# Reshaping a nanobody against a mycobacterial helix-turn-helix protein

A helical protein surface poses a mixed chemical problem. Leucines and aromatic rings, which favor being covered, sit beside charged and polar groups that need new partners if a binder displaces their water. The surface here belonged to a sigma factor-like helix-turn-helix DNA-binding protein from Mycolicibacter, and the binder was a nanobody of 121 residues. Every structure and outcome below was computed, and none was measured in an assay.

Target sequence, possibly one domain of the protein: MTTDDQARLRFDSASSALHRDLTPNRTTVAAALAQLSAEHRTLLHRAYYYGWSTEQIAVDLEIAEGSVKTQLHYALRTLQQTLRDMGPVP

Starting nanobody: QVQLVESGGGLVQAGGSLRLSCAASGFLFLFRNFAWYRQAPGKEREWVAAIGGLNDATRYADSVKGRFTISRDNAKNTVYLQMNSLKPEDTAVYYCNVRSRRLGGGPKNYWGQGTQVTVSA

The two are predicted to dock like this:
Amino acid sequence: MTTDDQARLRFDSASSALHRDLTPNRTTVAAALAQLSAEHRTLLHRAYYYGWSTEQIAVDLEIAEGSVKTQLHYALRTLQQTLRDMGPVP
Amino acid sequence: QVQLVESGGGLVQAGGSLRLSCAASGFLFLFRNFAWYRQAPGKEREWVAAIGGLNDATRYADSVKGRFTISRDNAKNTVYLQMNSLKPEDTAVYYCNVRSRRLGGGPKNYWGQGTQVTVSA
């Protein structure tokens, strides 16, 4: 492993650590999701845990992709408010 | 395919302002954490700012706190870096970064091509 490879590896590791630090833990997210409507929870579950695109979600739920985009926007806003209402994330 | 396109760089005098944009496509923009990095000639790429996807948390390198602001517009799939009170030491190529989950795989880092910011004394 060259000196350039070592520098690149350290850089990628720091980037990954920063992204993990910005993400609420799974228990907190699960608790917040449990407070949402079943419809919002389903959309967010497929988008967040499955990592599906809006097109994939639309096919799965048999609704228009534009509707998925709109509903995900509202569901995310609701989740964010719920996370804020639950108090500080450690 | 994942694509990040930075824009908004240019030449500005010290004390001036610039706003960088990072347009994202090829993945679900929601929930993703984004970051800005910069690299000056002869130096290693360094982290500048980051924004969380789920809770809008922001983080800044000490050297830019109070001067730079990261934000996002989910409707436009775009992340911004507002840079105020610019100094010559802010001169660098600025890169956008996202960590995205691939179908059937783990998280992966993606980078844009960069946009040049030059701050003259």
């Amino acid at each position: 492993m060259t000196t350039d490879d070592q520098a690149r590896l350290r850089f990628d590791s720091a980037s990954s650590a920063l992204h993990r630090d910005l993400t609420p833990n799974r228990t907190t997210v699960a608790a917040a999701l449990a407070q949402l409507s079943a419809e919002h929870r389903t959309l967010l579950h497929r988008a967040y845990y499955y990592g599906w695109s809006t097109e994939q979600i639309a096919v799965d739920l048999e609704i228009a992709e534009g509707s998925v985009k709109t509903q995900l926007h509202y569901a995310l806003r609701t989740l964010q408010q719920t996370l804020r209402d639950m108090g500080p994330v450690p | 395919q994942v694509q990040l396109v930075e824009s908004g760089g240019g030449l500005v005098q010290a004390g001036g302002s610039l706003r960088l944009s990072c347009a994202a496509s090829g993945f679900l923009f929601l929930f993703r954490n984004f970051a800005w990095y910069r690299q000056a000639p002869g130096k290693e790429r360094e982290w500048v700012a980051a924004i969380g996807g789920l809770n809008d948390a922001t983080r800044y390198a000490d050297s830019v706190k109070g001067r730079f602001t990261i934000s996002r517009d989910n409707a436009k799939n775009t992340v911004y870096l507002q840079m105020n009170s610019l100094k010559p030491e802010d001169t660098a190529v600025y890169y956008c970064n996202v960590r995205s989950r691939r179908l059937g795989g783990g998280p992966k880092n993606y980078w844009g091509q960069g946009t040049q910011v030059t701050v003259s004394a």

Numbering runs sequentially along each chain, without an antibody scheme. A script chose the swaps, all in the nanobody's binding loops (CDR1, CDR2 and CDR3). Each candidate was built on and compared with the working design, the best so far. Initially that was the starting nanobody, which the model could not place on the target with confidence.

## F31→R + N33→V

The first candidate put a positive charge in place of a CDR1 ring and a branched hydrocarbon in place of a nearby amide. Neither old residue had dependable contacts. It underperformed in silico and remained without a reliable pose, leaving no structural explanation.

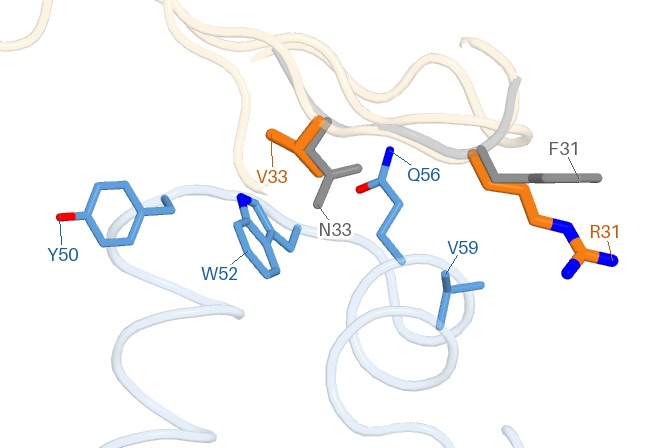
F31→R + N33→V near target Y50, W52 and Q56, with the old binder laid onto the new pose; old side chains are gray, new ones orange and target residues blue. Each close-up shows one of several predicted models, with close polar atoms joined by dashes; the text goes by what most predictions agree on, which may be fewer bonds.

## G53→Y + L54→V + R59→K

In CDR2, a glycine gained a ring, a leucine was shortened and an arginine became lysine, all at positions with no established partners. This candidate scored below the working design. Losing glycine's flexibility may have mattered, but the placement was too uncertain to say.

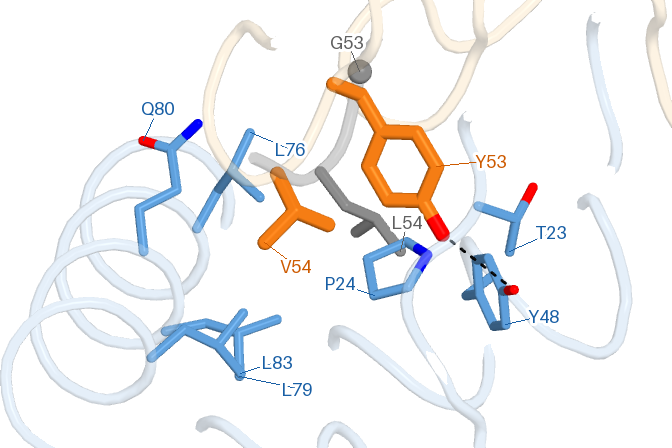
G53→Y and L54→V with target P24, Y48, L76 and Q80.

## N33→H + D56→S

These swaps introduced an imidazole ring in CDR1 and removed a negative charge from CDR2, where contacts were likewise undefined. The pair was expected to reduce affinity, and no convincing complex emerged.

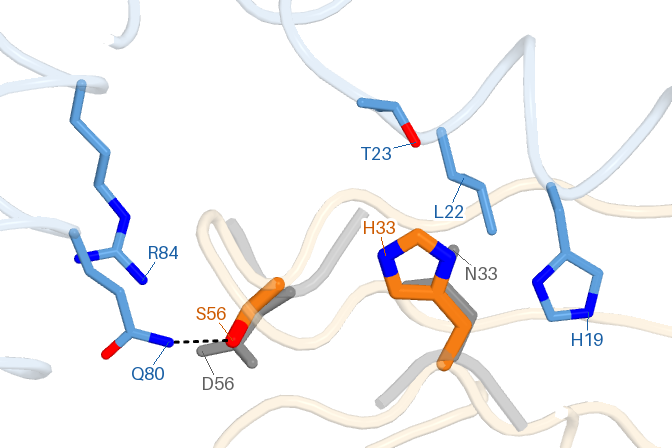
N33→H + D56→S with target H19, L22, T23 and R84.

## A57→E + N109→D

Acids replaced A57 in CDR2 and N109 in CDR3, neither of which had a known partner. The candidate was less likely to bind, by the model. Without a trustworthy pose, the loss could not be traced to either charge.

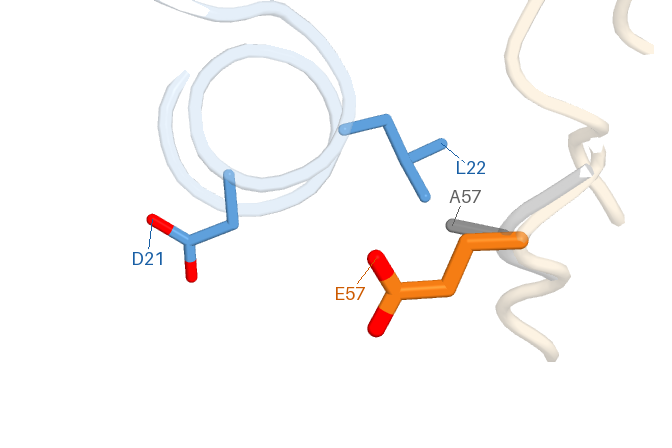
A57→E near target D21 and L22, with the old binder laid onto the new pose.

## N55→Y + D56→H + R99→D

CDR2 received two aromatic side chains, while position 99 in CDR3 went from positive to negative. The old residues' contacts were unresolved. The candidate scored about level with the working design, was still not placed confidently, and was not kept.

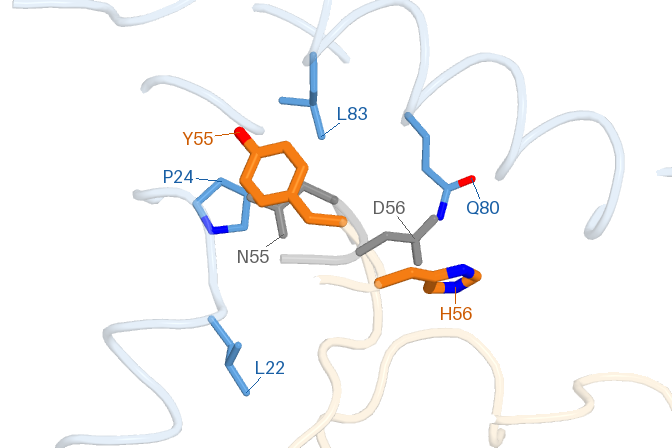
N55→Y and D56→H with target L22, P24, Q80 and L83.

## F31→N + A57→L + R59→E

Here F31 became polar, A57 grew into a leucine and R59 reversed its charge, again with no firm contacts to start from. The combination underperformed in silico, for reasons its unsettled pose could not reveal.

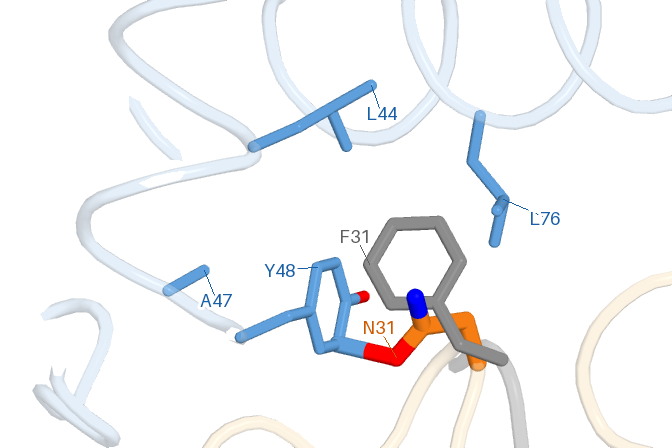
F31→N with target L44, A47, Y48 and L76.

## A50→N + N109→V

This candidate added an amide in CDR2 and removed one from CDR3. Neither A50 nor N109 could yet be assigned a partner. It scored below the starting nanobody, and its position on the target stayed doubtful.

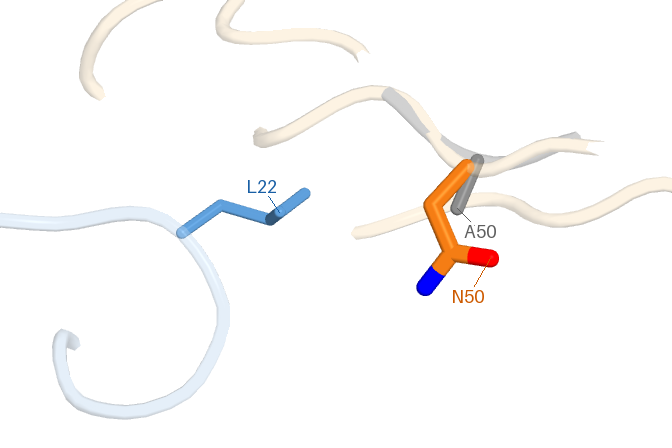
A50→N near target L22, with the old binder laid onto the new pose.

## F31→G + S100→A

Both swaps trimmed side chains that had no reliable contacts, removing the ring from F31 in CDR1 and the hydroxyl from S100 in CDR3. The pair was expected to enhance affinity and became the working design.

A defined pose now appeared, although G31 only grazed target Y48 and L76, and A100 made no lasting contact. The benefit was therefore probably indirect. Arginine and asparagine at position 31 had accompanied losses, so glycine may have offered room or flexibility that let its neighbors settle. A contribution from A100 could not be excluded.

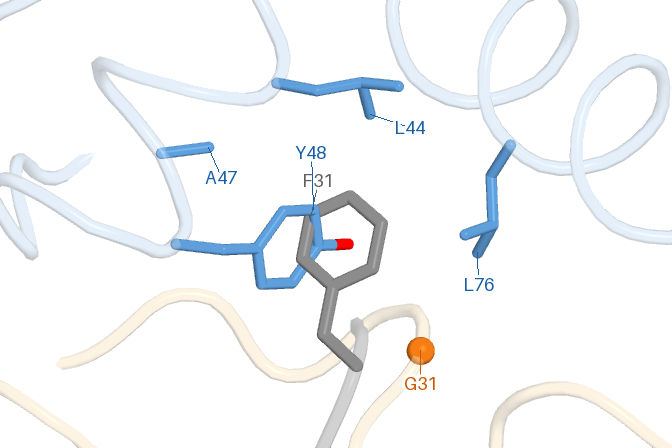
F31→G with target L44, A47, Y48 and L76.

## L30→F + N33→G

In the new working design, L30 lay against target H73 and L76, and its backbone hydrogen-bonded to target Y48. N33 rested on target H19 and L22, with hydrogen bonds to the H19 backbone and to T23. Enlarging the first and stripping the second made binding less likely, by the model.

The pose became uncertain again. Glycine has no side chain to supply those hydrogen bonds, which was one plausible cause, though the phenylalanine may also have fitted poorly.

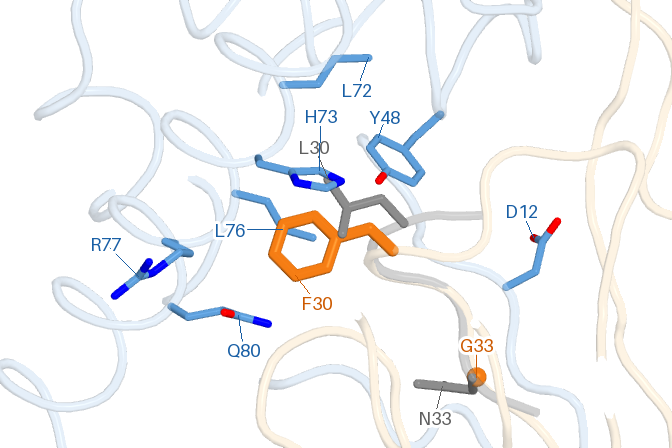
L30→F + N33→G with target Y48, H73, L76 and Q80.

## L30→F + R32→P + N33→H

Alongside L30 and N33, this candidate changed R32, which leaned on target Y48 and hydrogen-bonded to the backbone of target A47. It scored far below the working design and had no dependable pose. Proline restricts the backbone and cannot donate a hydrogen bond, but all three residues had been touching the target, so any could have contributed.

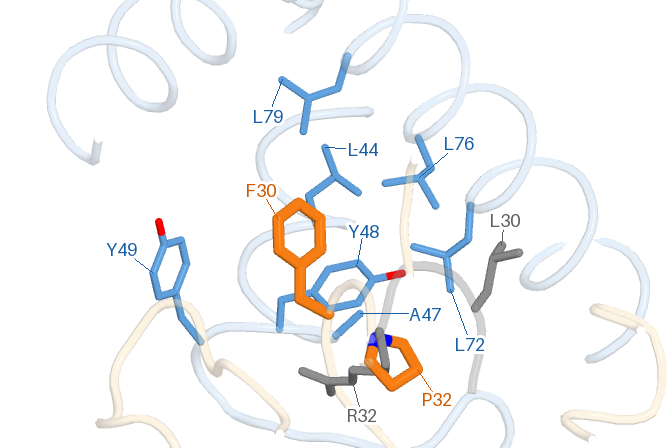
L30→F and R32→P near target A47, Y48 and L76, with the variant laid onto the earlier design's pose.

## L28→M + G104→D

L28 in CDR1 nestled against target A47, Y48 and L72, while G104 in CDR3 shared a backbone hydrogen bond with target Y50. Methionine and aspartate at these positions underperformed in silico, and the model lost confidence in the placement. A more flexible chain at 28 might have packed less snugly, or a side chain at 104 might have disturbed the backbone pairing.

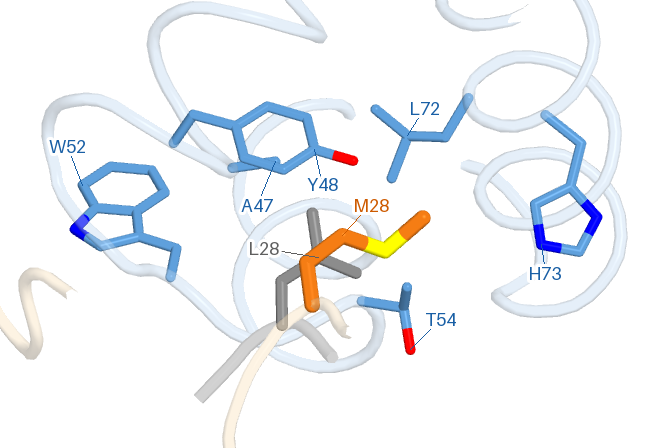
L28→M with target A47, Y48, T54 and L72.

## R32→K + N33→T

These conservative swaps kept a positive charge at 32, which touched target A47 and Y48, and a polar group at 33, which touched target H19, L22 and T23. They were expected to reduce affinity sharply.

No reliable pose survived. Lysine lacks arginine's flat guanidinium group, and threonine lacks asparagine's reach, so exact hydrogen-bond geometry probably mattered. Valine, histidine, glycine and threonine at 33 had now all appeared in losing candidates, although always with other swaps.

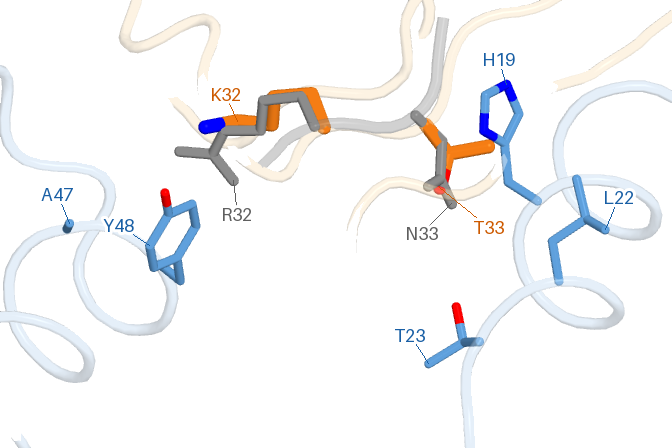
R32→K + N33→T with target H19, L22, T23, A47 and Y48.

## L28→I + L54→M + R101→P

L28 sat against target A47, Y48 and L72. L54 in CDR2 touched target P24 and L76, with its backbone bonded to target Q80, and R101 in CDR3 lay on target Y49. The triple swap scored below the working design and left the pose unresolved. Both leucine replacements stayed hydrophobic, so altered shape, or proline's constraint on CDR3, seemed the likelier cause.

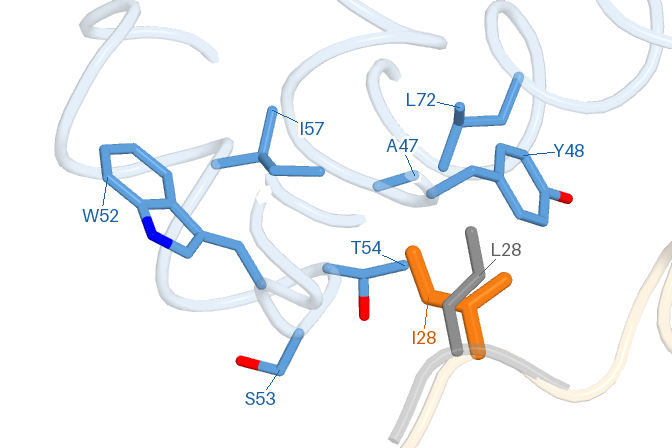
L28→I with target A47, Y48, T54 and L72.

## L30→E + N55→A

L30, beside target Y48, H73 and L76, became an acid. N55 in CDR2, which only brushed target L22 and Q80, was cut back to alanine. This candidate outperformed the working design in silico and took its place.

E30 kept the backbone bond to target Y48 and the packing on L76, and added a hydrogen bond to H73. A55 only skimmed target P24. Glutamate plausibly suited this spot because its carbon stem could cover a leucine while its tip engaged a histidine, an option that leucine and phenylalanine lacked. The swaps were not tested apart, however. The gain came despite lost backbone bonds from binder L54 to target Q80 and from binder L103 to target Y50.

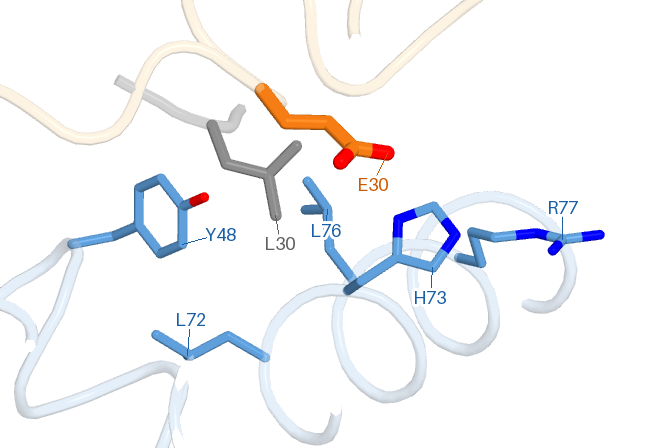
L30→E with target Y48, H73, L76 and R77.

## L54→M + R101→P

This pair returned on the updated working design, with L28 left alone. L54 was touching target P24, and R101 still lay on target Y49. The candidate was much less likely to bind, by the model, and could not be placed reliably. The pair was thus unfavorable without any change at 28, though the methionine's and proline's shares remained unknown.

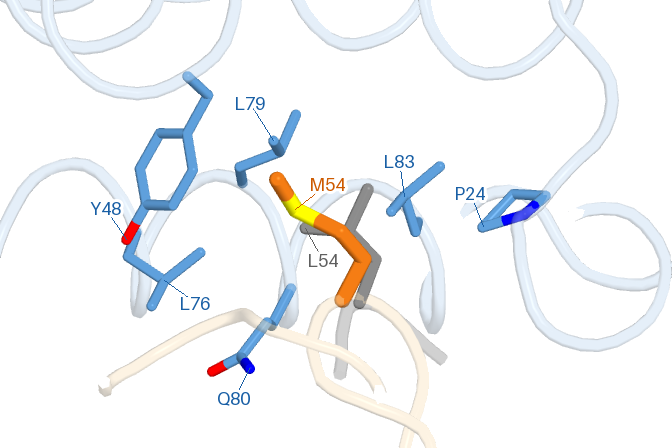
L54→M with target P24, L76, Q80 and L83.

## R99→D + L103→W + G105→L

All three swaps fell in CDR3. R99 hydrogen-bonded to target S16 and packed against S16 and H19. L103 touched target W52 and paired backbones with target G51, while G105 had no persistent contact. The candidate scored far above the working design and replaced it.

W103 spread across target Y48, Y49, L76 and L79, and its backbone now paired with that of Y48. D99 kept only the contact with target H19, and L105 found no steady partner. Elsewhere, binder E30, L54 and R102 gained packing on target H73, L83 and Y49, respectively. Binder Y37 left target L18, D56 lost its salt bridge to target R84, and N97 lost its bond to target S15.

A broad indole ring suits a patch of tyrosines and leucines, making W103 the most plausible contributor. R99→D had appeared earlier in a neutral combination, but neither candidate isolated a single swap.

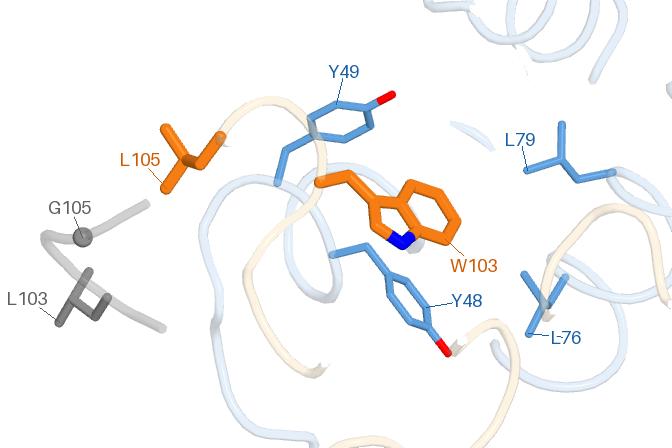
L103→W and G105→L near target Y48, Y49, L76 and L79, with the old binder laid onto the new pose.

## F34→I + A55→W

F34 in CDR1 made only glancing contact with target H19, as did A55 with target L22. Replacing them with isoleucine and tryptophan was expected to reduce affinity greatly.

I34 had no stable contact. W55 covered target L22, P24, V89 and P90 and hydrogen-bonded to the L22 backbone, but the pose shifted. Binder L28 moved from target A47 and Y48 to T54 and L72, and N33 came off target L22, although R32 regained its bond to the target A47 backbone. The bulky ring may have won local contacts at the expense of the overall fit, or F34 may have been supporting CDR1 from within.

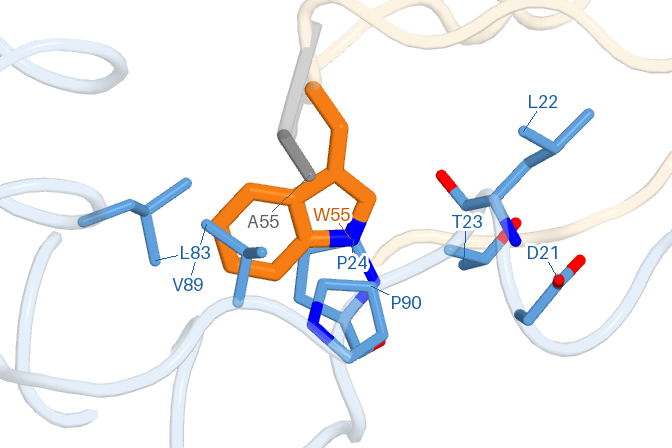
A55→W with target L22, P24, V89 and P90.

## W103→L + N109→D

This candidate restored leucine at 103, where tryptophan covered target Y48, Y49, L76 and L79. It also put an acid at N109, which touched target S15 and hydrogen-bonded to S16 and the D12 backbone. It underperformed by a wide margin in silico.

L103 scarcely reached target Y48 and Y49, and D109 made only a hydrogen bond to target S15. Binder D56 recovered its salt bridge to target R84, but E44, R45 and R102 lost their contacts with target R10, F11 and Y49, respectively. Leucine was probably too small to fill the patch. Aspartate also lacks the amide's hydrogen-bond donor, as did the valine tried earlier at 109, so both swaps could have hurt.

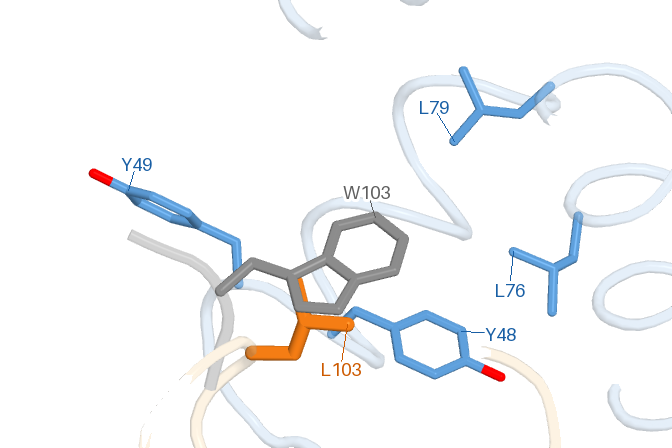
W103→L with target Y48, Y49, L76 and L79.

## G52→P + R59→G

In CDR2, G52 lightly touched target L22, while R59 lay against L22 and formed a salt bridge with target D21. With proline and glycine in their places, the candidate scored far below the working design.

P52 packed on target L22, but G59 hardly touched it and the salt bridge vanished. Binder N33 also lost its hold on target H19 and L22. New contacts from binder L54 to target L79 and from D56 to target R84 did not compensate. Removing the charge pair and crowding N33 were both plausible causes. Lysine and glutamate at 59 had also appeared in losing combinations, so charge alone might not be enough there.

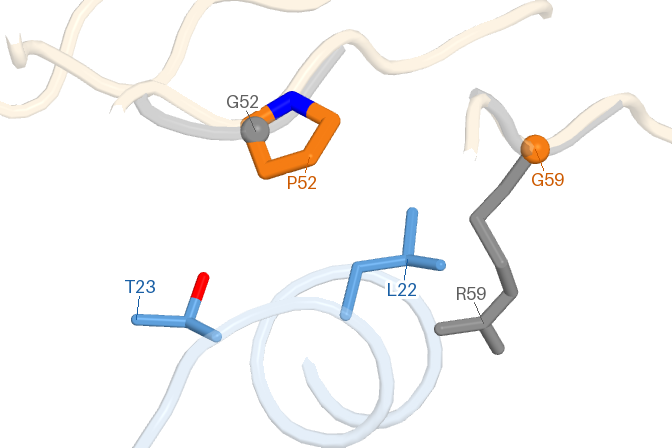
G52→P + R59→G near target L22 and T23, with the old binder laid onto the new pose.

## What the predictions favor for this target

The best design overall carried L30→E + F31→G + N55→A + R99→D + S100→A + L103→W + G105→L. It scored far above the starting nanobody in silico, with a confidently predicted interface.

Final sequence: QVQLVESGGGLVQAGGSLRLSCAASGFLFEGRNFAWYRQAPGKEREWVAAIGGLADATRYADSVKGRFTISRDNAKNTVYLQMNSLKPEDTAVYYCNVDARRWGLGPKNYWGQGTQVTVSA

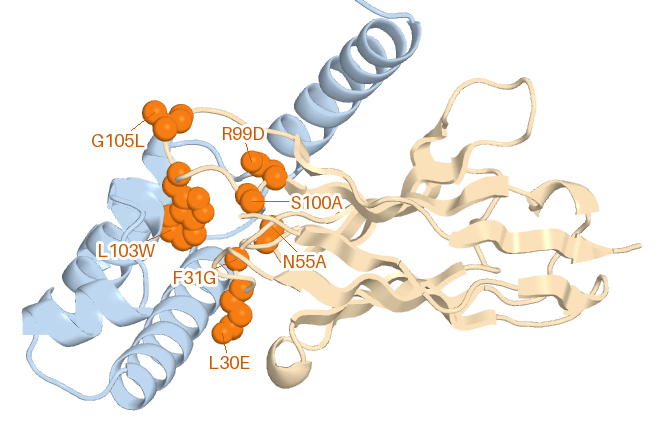
The final complex, with the target pale blue, the binder pale orange and side chains that differ from the start as orange spheres.

The predictions favor a large aromatic residue at binder position 103, covering target Y48, Y49, L76 and L79, with R102 alongside on target Y49, Y50 and G51. CDR1 meets the same region through leucine at 28, arginine at 32 and a glutamate at 30 that can bond to target H73. In CDR2, leucine at 54 suits target P24 and L83, and the G53 backbone bonds to target Q80.

Along the target stretch from R10 to T23, the predictions favor precise polar partners: asparagine at 33 for H19 and T23, arginine at 59 for D21, and asparagine at 109 for S16 and the D12 backbone. Binder N97, D99 and P107 gather around target H19. The framework, which was never varied, also contributes, with E44 pairing with target R10 and Y37, R45, W47 and W111 covering target F11, S15 and L18.

The modelled results lean toward small residues at binder positions 31 and 55. They argue against replacing N33, R59 or N109, shrinking W103, or introducing proline at 32, 52 or 101. Because every swap traveled with others, these preferences are inferences from combinations, and whether any of the designs binds remains untested.